The target was bacterial small ribosomal subunit protein uS17: MERKSRKVRTGRVVSDKMDKTVVVAVDTLVKHPLYGRTVRRTRKFMAHDEDNQCRIGDKVKIAETRPLSRHKRWRVAEVLERSQI

The starting nanobody, numbered sequentially along its chain, was: EVQLVESGGRLVRTGGSLRLSCAASGRTISDSLVGWFRQAPGKEREVVAAILVRSGVAWHADFVKGRFTISRDNAKNTVYLQMNSLKPEDTAVYYCAAVLFTGSGINLAYWGQGTQVTVSS

Predicted structure:
């Protein structure tokens, strides 16, 4: 039986010029605790970019990994769209 | 099509403050990422800060953290860069650029003309 322990998110790179690190903004849908309606919330994730391949505005897939630092528990798994910036 | 026009760059003394504006026309930039970039003479262009316009989620480069703040006003279709505690090394031409999310897998990029910021000793 294959164990599913790794989380995956899709988002946009909002940072540049960090050595092997990017900040990725991910939209999530959350239920508002008081009103019950679904709202869109954007969260920032720090992700490892081993090859420094990401550029600001790229759409990327990030995957959960072992902590690489205090704030880096994700890695860039795939660049889905280039921003052309 | 989008046109971006920067304004607000001028000469200021060390420790001073400026606010740069990036006014967009042609279409709303709400479905975009907007970045402020700068380029000093003889140096490569570098990203200063970026914002997802719809959500207001922002990022700032470490070399400006605590001093510069990117923001937006969706009603005015405008993005700002508030620059405080300016240093001579902040002297550069500042550009804004937008990446428009088209939903078609093609992201269009637009650049402003730049605005000069000069910080004297």
């Amino acid at each position: 039986m294959e164990r599913k322990s790794r989380k995956v998110r899709t988002g946009r790179v909002v940072s540049d010029k960090m050595d092997k690190t990017v900040v990725v903004a991910v939209d999530t849908l959350v239920k508002h605790p008081l009103y019950g309606r679904t709202v869109r919330r954007t969260r920032k994730f720090m992700a490892h970019d081993e090859d420094n391949q990401c550029r600001i505005g790229d759409k990327v897939k990030i995957a959960e990994t072992r902590p690489l630092s205090r704030h880096k528990r994700w890695r860039v798994a795939e660049v889905l769209e280039r921003s052309q910036i | 099509e989008v046109q971006l026009v920067e304004s607000g760059g001028r000469l200021v003394r060390t420790g001073g403050s400026l606010r740069l504006s990036c006014a967009a026309s042609g279409r709303t930039i709400s479905d975009s990422l907007v970045g402020w970039f700068r380029q000093a003479p003889g140096k490569e262009r570098e990203v200063v800060a970026a914002i997802l316009v719809r959500s207001g989620v922002a990022w700032h480069a470490d070399f400006v953290k605590g001093r510069f703040t990117i923001s937006r006003d969706n009603a005015k279709n405008t993005v700002y860069l508030q620059m405080n505690s300016l240093k001579p090394e902040d002297t550069a031409v500042y550009y804004c650029a937008a990446v428009l999310f088209t939903g078609s897998g093609i992201n269009l990029a637009y650049w402003g003309q730049g605005t000069q910021v000069t910080v004297s000793s």

Plausible as they may seem, all structures and binding effects here were computed, not measured.

The first candidate, Ser55Lys, was a predicted loss for binding. In the nanobody's CDR2, Ser55 had only grazed target Thr42, and with lysine there the complex could not be modelled reliably. A positive charge may have been unwelcome near target Arg40. The starting design remained the incumbent.

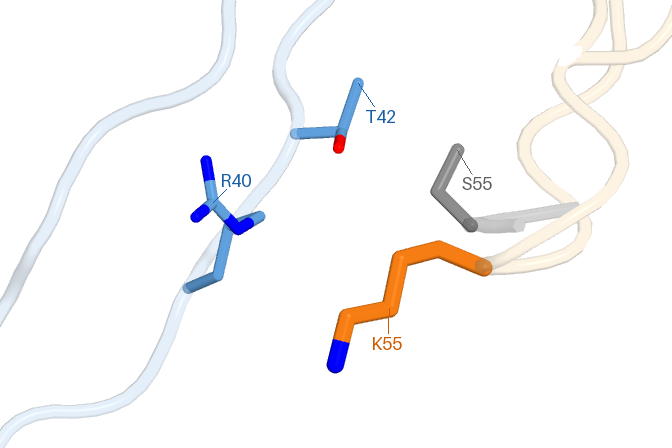
Ser55Lys is shown beside target Arg40 and Thr42, with the old side chain gray, the new one orange and the target residues blue. The close-ups each come from a single predicted structure, whose polar contacts are dashed; some don't hold up in repeat predictions, and the text doesn't count them.

After Val99Ile, the nanobody was expected to bind more loosely. Val99, in CDR3, had rested against target Ser83 and Ile85, and the variant found no convincing placement. Isoleucine adds just one carbon, which suggested a snug site with little room to spare.

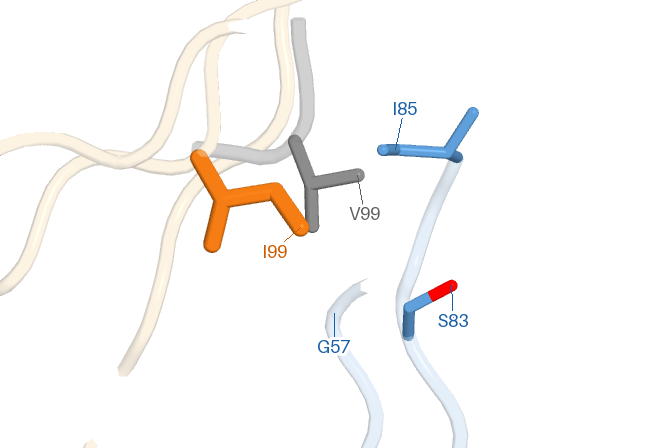
Val99Ile is shown with target Gly57, Ser83 and Ile85.

With Ala50Leu+Gly105Asn, computed binding went down. Ala50 of CDR2 had sat against target Ile56, while Gly105 of CDR3 had brushed target Glu81. Leucine may have crowded a space suited to a methyl group, but with no dependable structure and two mutations at once, neither could be singled out.

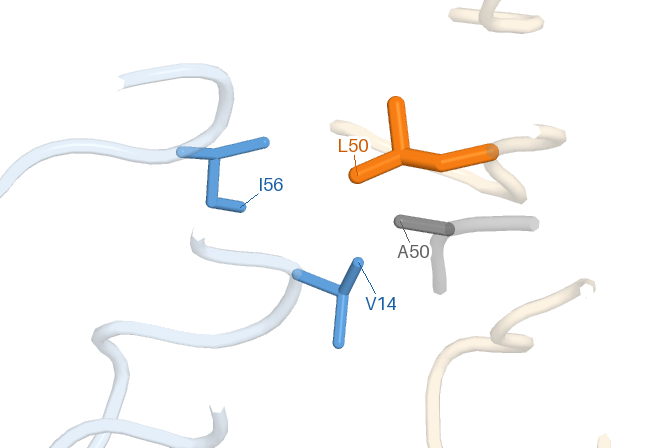
Ala50Leu appears beside target Val14 and Ile56.

The complex with the Val99Ile+Gly105Pro variant was predicted to be looser than the incumbent's. Its arrangement was too uncertain to show what became of the packing against target Ser83 and Ile85. Since Val99Ile had already done harm alone, it was the simplest suspect.

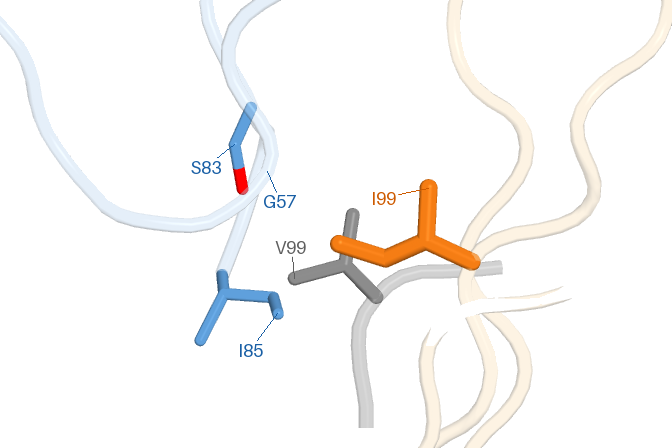
Val99Ile is drawn among target Gly57, Ser83 and Ile85.

With Leu33Met+Ser55Lys, the modelled affinity fell. Leu33, in CDR1, had covered the hydrophobic target residues Val14 and Ile56, and no trustworthy model showed whether flexible methionine could do the same. Ser55Lys had been unfavorable by itself, so the effect of methionine remained open.

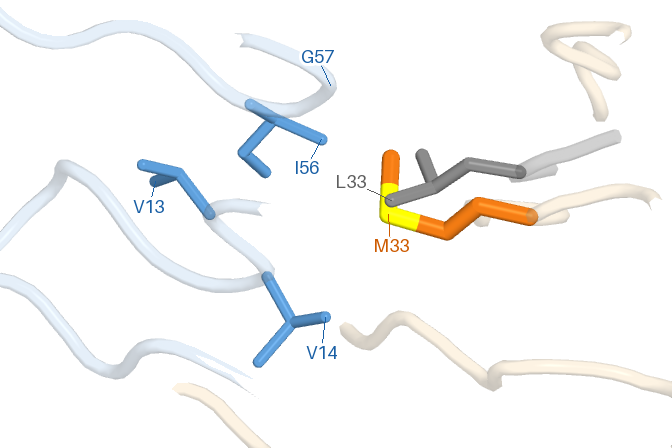
Leu33Met is shown with target Val13, Val14, Ile56 and Gly57.

Once Gly105Pro was introduced alone, the nanobody was predicted to bind more tightly. Where glycine had skimmed target Glu81, proline made a backbone-to-backbone hydrogen bond with target Arg82, and the binder's Ile106 settled against that arginine. Elsewhere, binder Val47 and Trp59 left target Asp16, with Val47 reaching target Lys17 and Ile56. Proline restricts backbone motion, so it may have held CDR3 in a shape suited to the target's strand. This candidate became the incumbent.

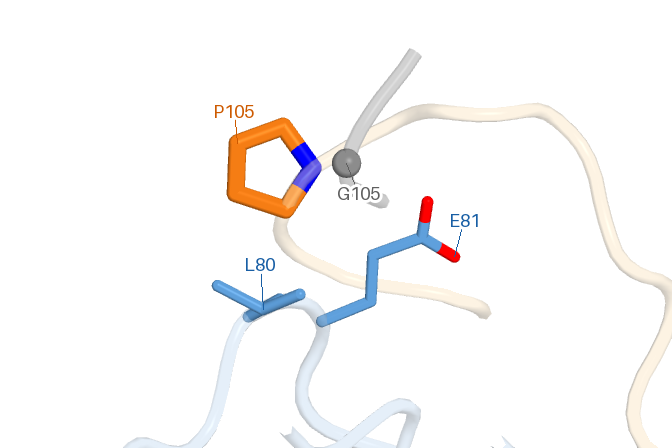
Gly105Pro is shown near target Leu80 and Glu81, with the old binder laid onto the new pose.

Trp59Phe+Leu108Asn was a computed gain for binding. The smaller ring at CDR2 position 59 kept target Val14 and Ser15 but released target Lys17, which formed a salt bridge with the binder's framework Glu44. Position 108, in CDR3, hardly met target Gln84 before or after, yet neighboring binder Asn107 gained a hydrogen bond to target Arg12. These polar contacts may have outweighed the losses, which included the backbone bond from binder Pro105. Both mutations were carried forward.

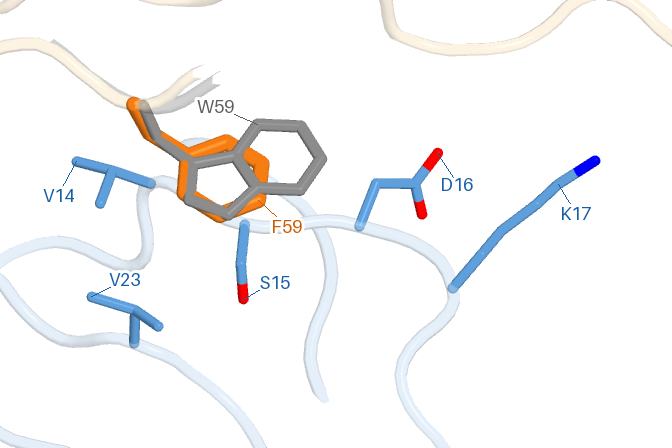
Trp59Phe appears with target Val14, Ser15, Asp16, Lys17 and Val23.

After Leu52Trp+Phe101Tyr, the nanobody was expected to bind far more loosely. Leu52 of CDR2 had leaned on target Val14, and Phe101 of CDR3 on target Arg12. The variant had no credible binding position, perhaps because the bulky indole or the added hydroxyl did not fit.

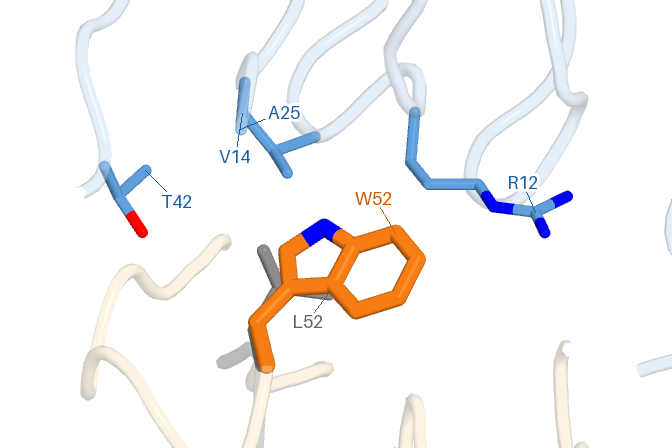
Leu52Trp is drawn beside target Arg12, Val14, Ala25 and Thr42.

With the reversal Asn108Leu, predicted binding went down sharply. Either side chain merely grazed target Gln84, so direct contact did not explain it. The binder lost its Glu44 salt bridge to target Lys17 and its Asn107 hydrogen bond to target Arg12, although Pro105 recovered its backbone bond. This isolated position 108 as important, possibly because a polar residue there favored a better loop arrangement. The incumbent kept Asn108.

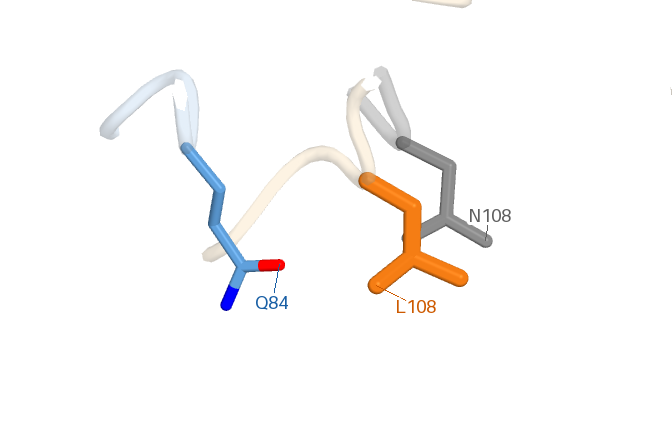
Asn108Leu is shown next to target Gln84.

The complex with the Phe59Gly+Val99Asn variant was modelled as much weaker than the incumbent's. Glycine left target Val14 and Ser15 almost untouched by position 59. Asparagine stayed against target Ile85 and hydrogen-bonded to target Ser83, but the salt bridge to target Lys17 and the bond from binder Asn107 to target Arg12 disappeared. The new hydrogen bond apparently could not repay those losses and the missing ring.

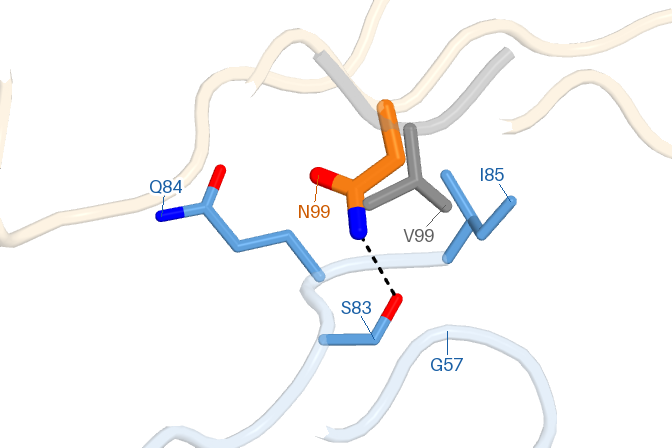
Val99Asn appears with target Gly57, Ser83, Gln84 and Ile85.

With Leu52Ile+Asn108Lys, the computed affinity rose. Isoleucine, which branches closer to the backbone, kept target Val14 and also reached target Arg12. Lysine remained at the fringe of target Gln84, consistent with a preference for polar residues there. In CDR3, Pro105 regained its backbone bond to target Arg82, Ile106 met target Gln84, and Ala97 returned to target Ile85. The credit could not be divided, and the pair entered the incumbent together.

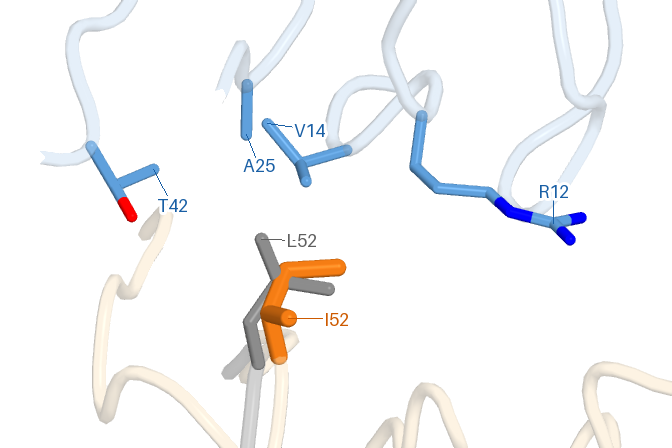
Leu52Ile is shown among target Arg12, Val14, Ala25 and Thr42.

Once Phe101Glu+Ile106Val was introduced, the nanobody was predicted to bind much more loosely. Its Phe101 had lain against target Arg12 and its Ile106 against target Arg82 and Gln84, and no reliable complex emerged without them. Glutamate might seem a natural partner for arginine, but arginine also offers a flat face to an aromatic ring. Both mutations removed nonpolar surface, and either could have mattered.

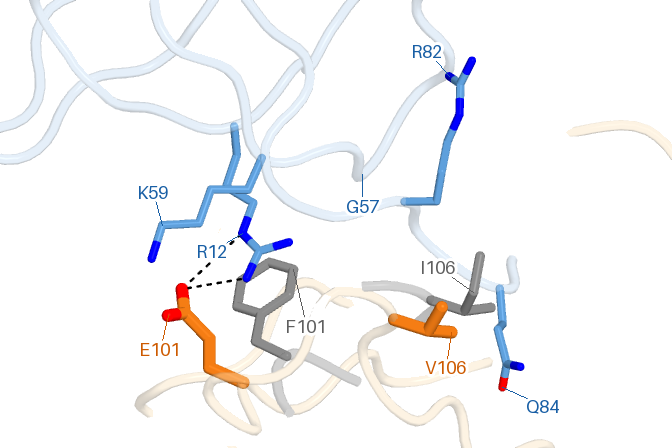
Phe101Glu+Ile106Val is drawn with target Arg12, Gly57, Lys59, Arg82 and Gln84.

Leu33Ile was binding-neutral in the predictions. Isoleucine retained target Val14 and Ile56 and added target Gly57, while binder Asn107 lost its bond to target Arg12 and binder Ala109 left target Gln84. The site seemed to accept either branched hydrophobic residue, and the incumbent kept leucine.

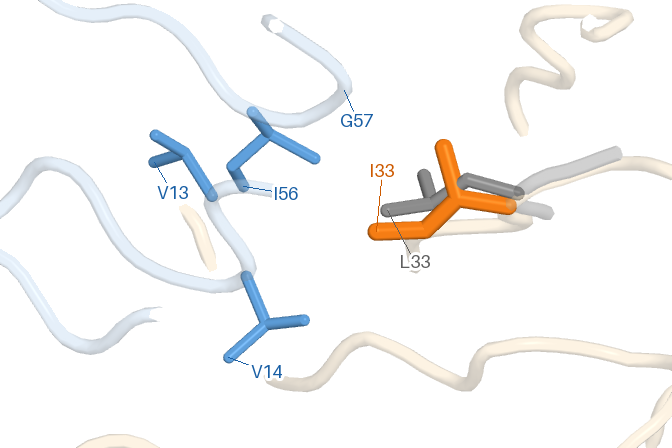
Leu33Ile appears beside target Val13, Val14, Ile56 and Gly57.

After Leu33Arg, the nanobody was expected to bind far more weakly. It could no longer be placed on the target with confidence. Burying a long, charged side chain against target Val14 and Ile56, where leucine had been, was probably too costly.

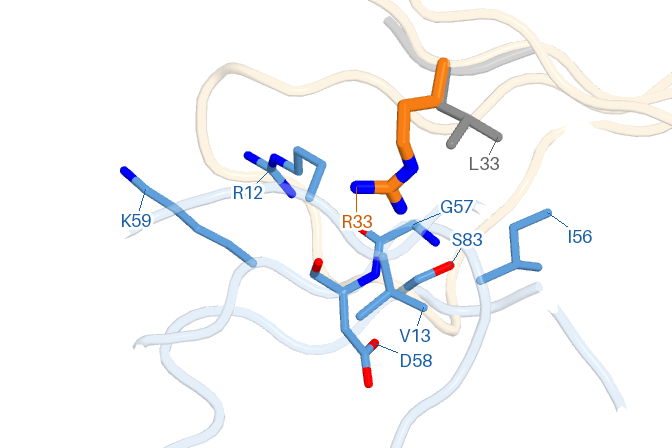
Leu33Arg is laid onto the earlier design's pose, near target Arg12, Ile56, Asp58 and Lys59.

With Ala58Ser+Asn107Arg, modelled binding dropped steeply. Ala58 of CDR2 had bonded to target Lys44 through its backbone, which serine could in principle also do. Binder Asn107 had hydrogen-bonded to target Arg12 and Glu81 and paired with the backbone of target Arg82 and Gln84. Arginine could have disrupted that network and repelled target Arg12, though there was no dependable structure or single mutant to confirm it.

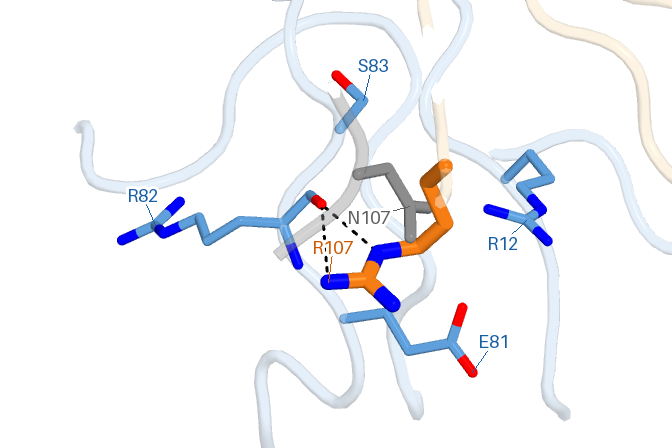
Asn107Arg is shown with target Arg12, Glu81, Arg82 and Ser83.

The complex with the Val57Phe+Phe59Trp variant was predicted to be about as tight as the incumbent's. In CDR2, Phe57 kept target Thr42 and Lys44 and added target Ala25. Trp59 held target Val14 and Ser15 but lacked the incumbent's contacts with target Met18 and Val23, and binder Ala58 lost its bond to target Lys44. Gains and losses appeared to cancel, and neither mutation was kept.

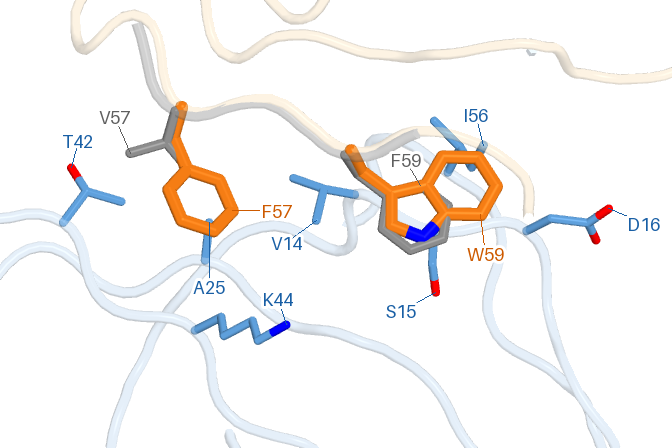
Val57Phe+Phe59Trp is drawn with target residues including Val14, Ser15, Ala25, Thr42 and Lys44.

With Pro105Arg+Ile106Tyr, the computed affinity stayed about where it was. Arginine preserved the backbone bond to target Arg82, so that bond did not require proline, and tyrosine covered target Arg82 and Gln84 as isoleucine had. Binder Asn107 lost its bond to target Arg12, and binder Ala109 slipped off target Gln84. The incumbent stood.

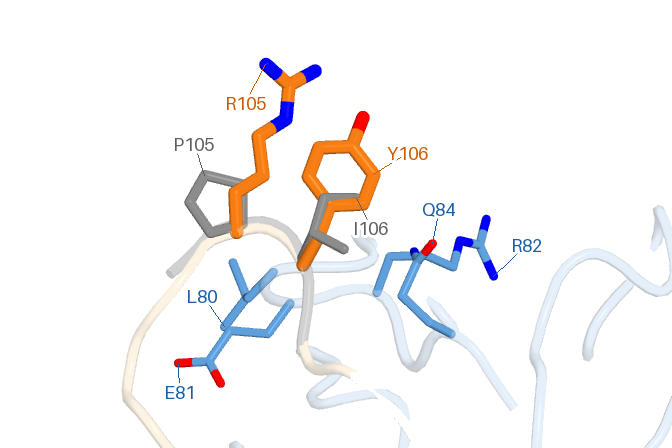
Pro105Arg+Ile106Tyr appears alongside target Leu80, Glu81, Arg82 and Gln84.

Once Val57Phe+Val99Trp was introduced, the nanobody was predicted to bind far more loosely. No convincing complex emerged. Phe57 had been tolerated in another pairing, whereas even isoleucine had been unfavorable at binder position 99, so tryptophan crowding target Ser83 and Ile85 was the likelier cause.

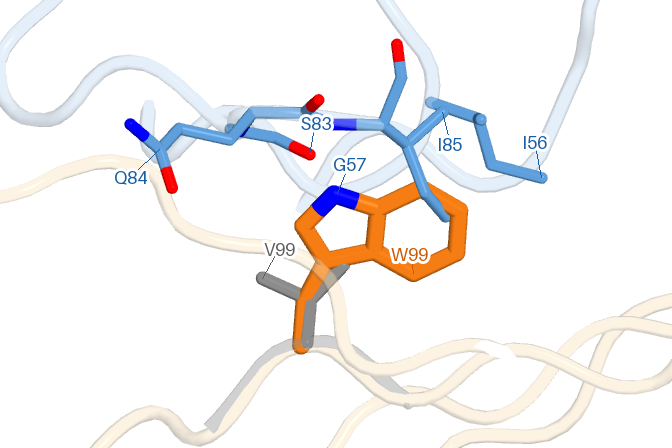
Val99Trp is laid onto the earlier design's pose, beside target Ile56, Gly57, Ser83, Gln84 and Ile85.

The best design overall thus carried Leu52Ile+Trp59Phe+Gly105Pro+Leu108Lys. It was predicted to bind far better than the start, with moderate confidence in its modelled interface.

Its sequence was: EVQLVESGGRLVRTGGSLRLSCAASGRTISDSLVGWFRQAPGKEREVVAAIIVRSGVAFHADFVKGRFTISRDNAKNTVYLQMNSLKPEDTAVYYCAAVLFTGSPINKAYWGQGTQVTVSS

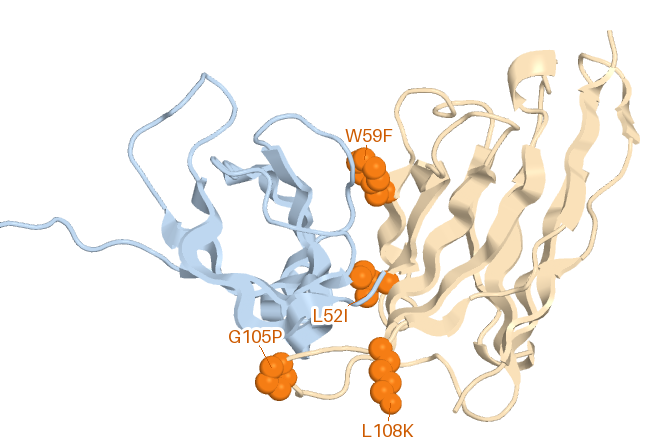
The whole final complex is shown with the target pale blue, the binder pale orange and the side chains that differ from the start as orange spheres.

The predictions favored a binder that covered the target's Val14 and Ile56 patch with nonpolar side chains: leucine or isoleucine at 33, a small alanine at 50, isoleucine at 52 and an aromatic ring at 59. They favored a compact Val99 which, with binder Phe37, Ala97 and Ala109, surrounded target Ile85, and they supported keeping binder Phe101 against target Arg12.

Along target Glu81 to Gln84, the preference was for backbone pairing with CDR3, with proline over glycine at 105, a sizeable packing residue at 106, asparagine at 107 and a polar residue at 108. The salt bridge from binder Glu44 to target Lys17 accompanied the best designs. The predictions argued against positive charge at binder positions 33 and 55, extra bulk at 99 and leucine at 108. Less certainly, because these mutations came in pairs, they also discouraged enlarging 50 or 52, removing the rings at 59 or 101, and placing arginine at 107.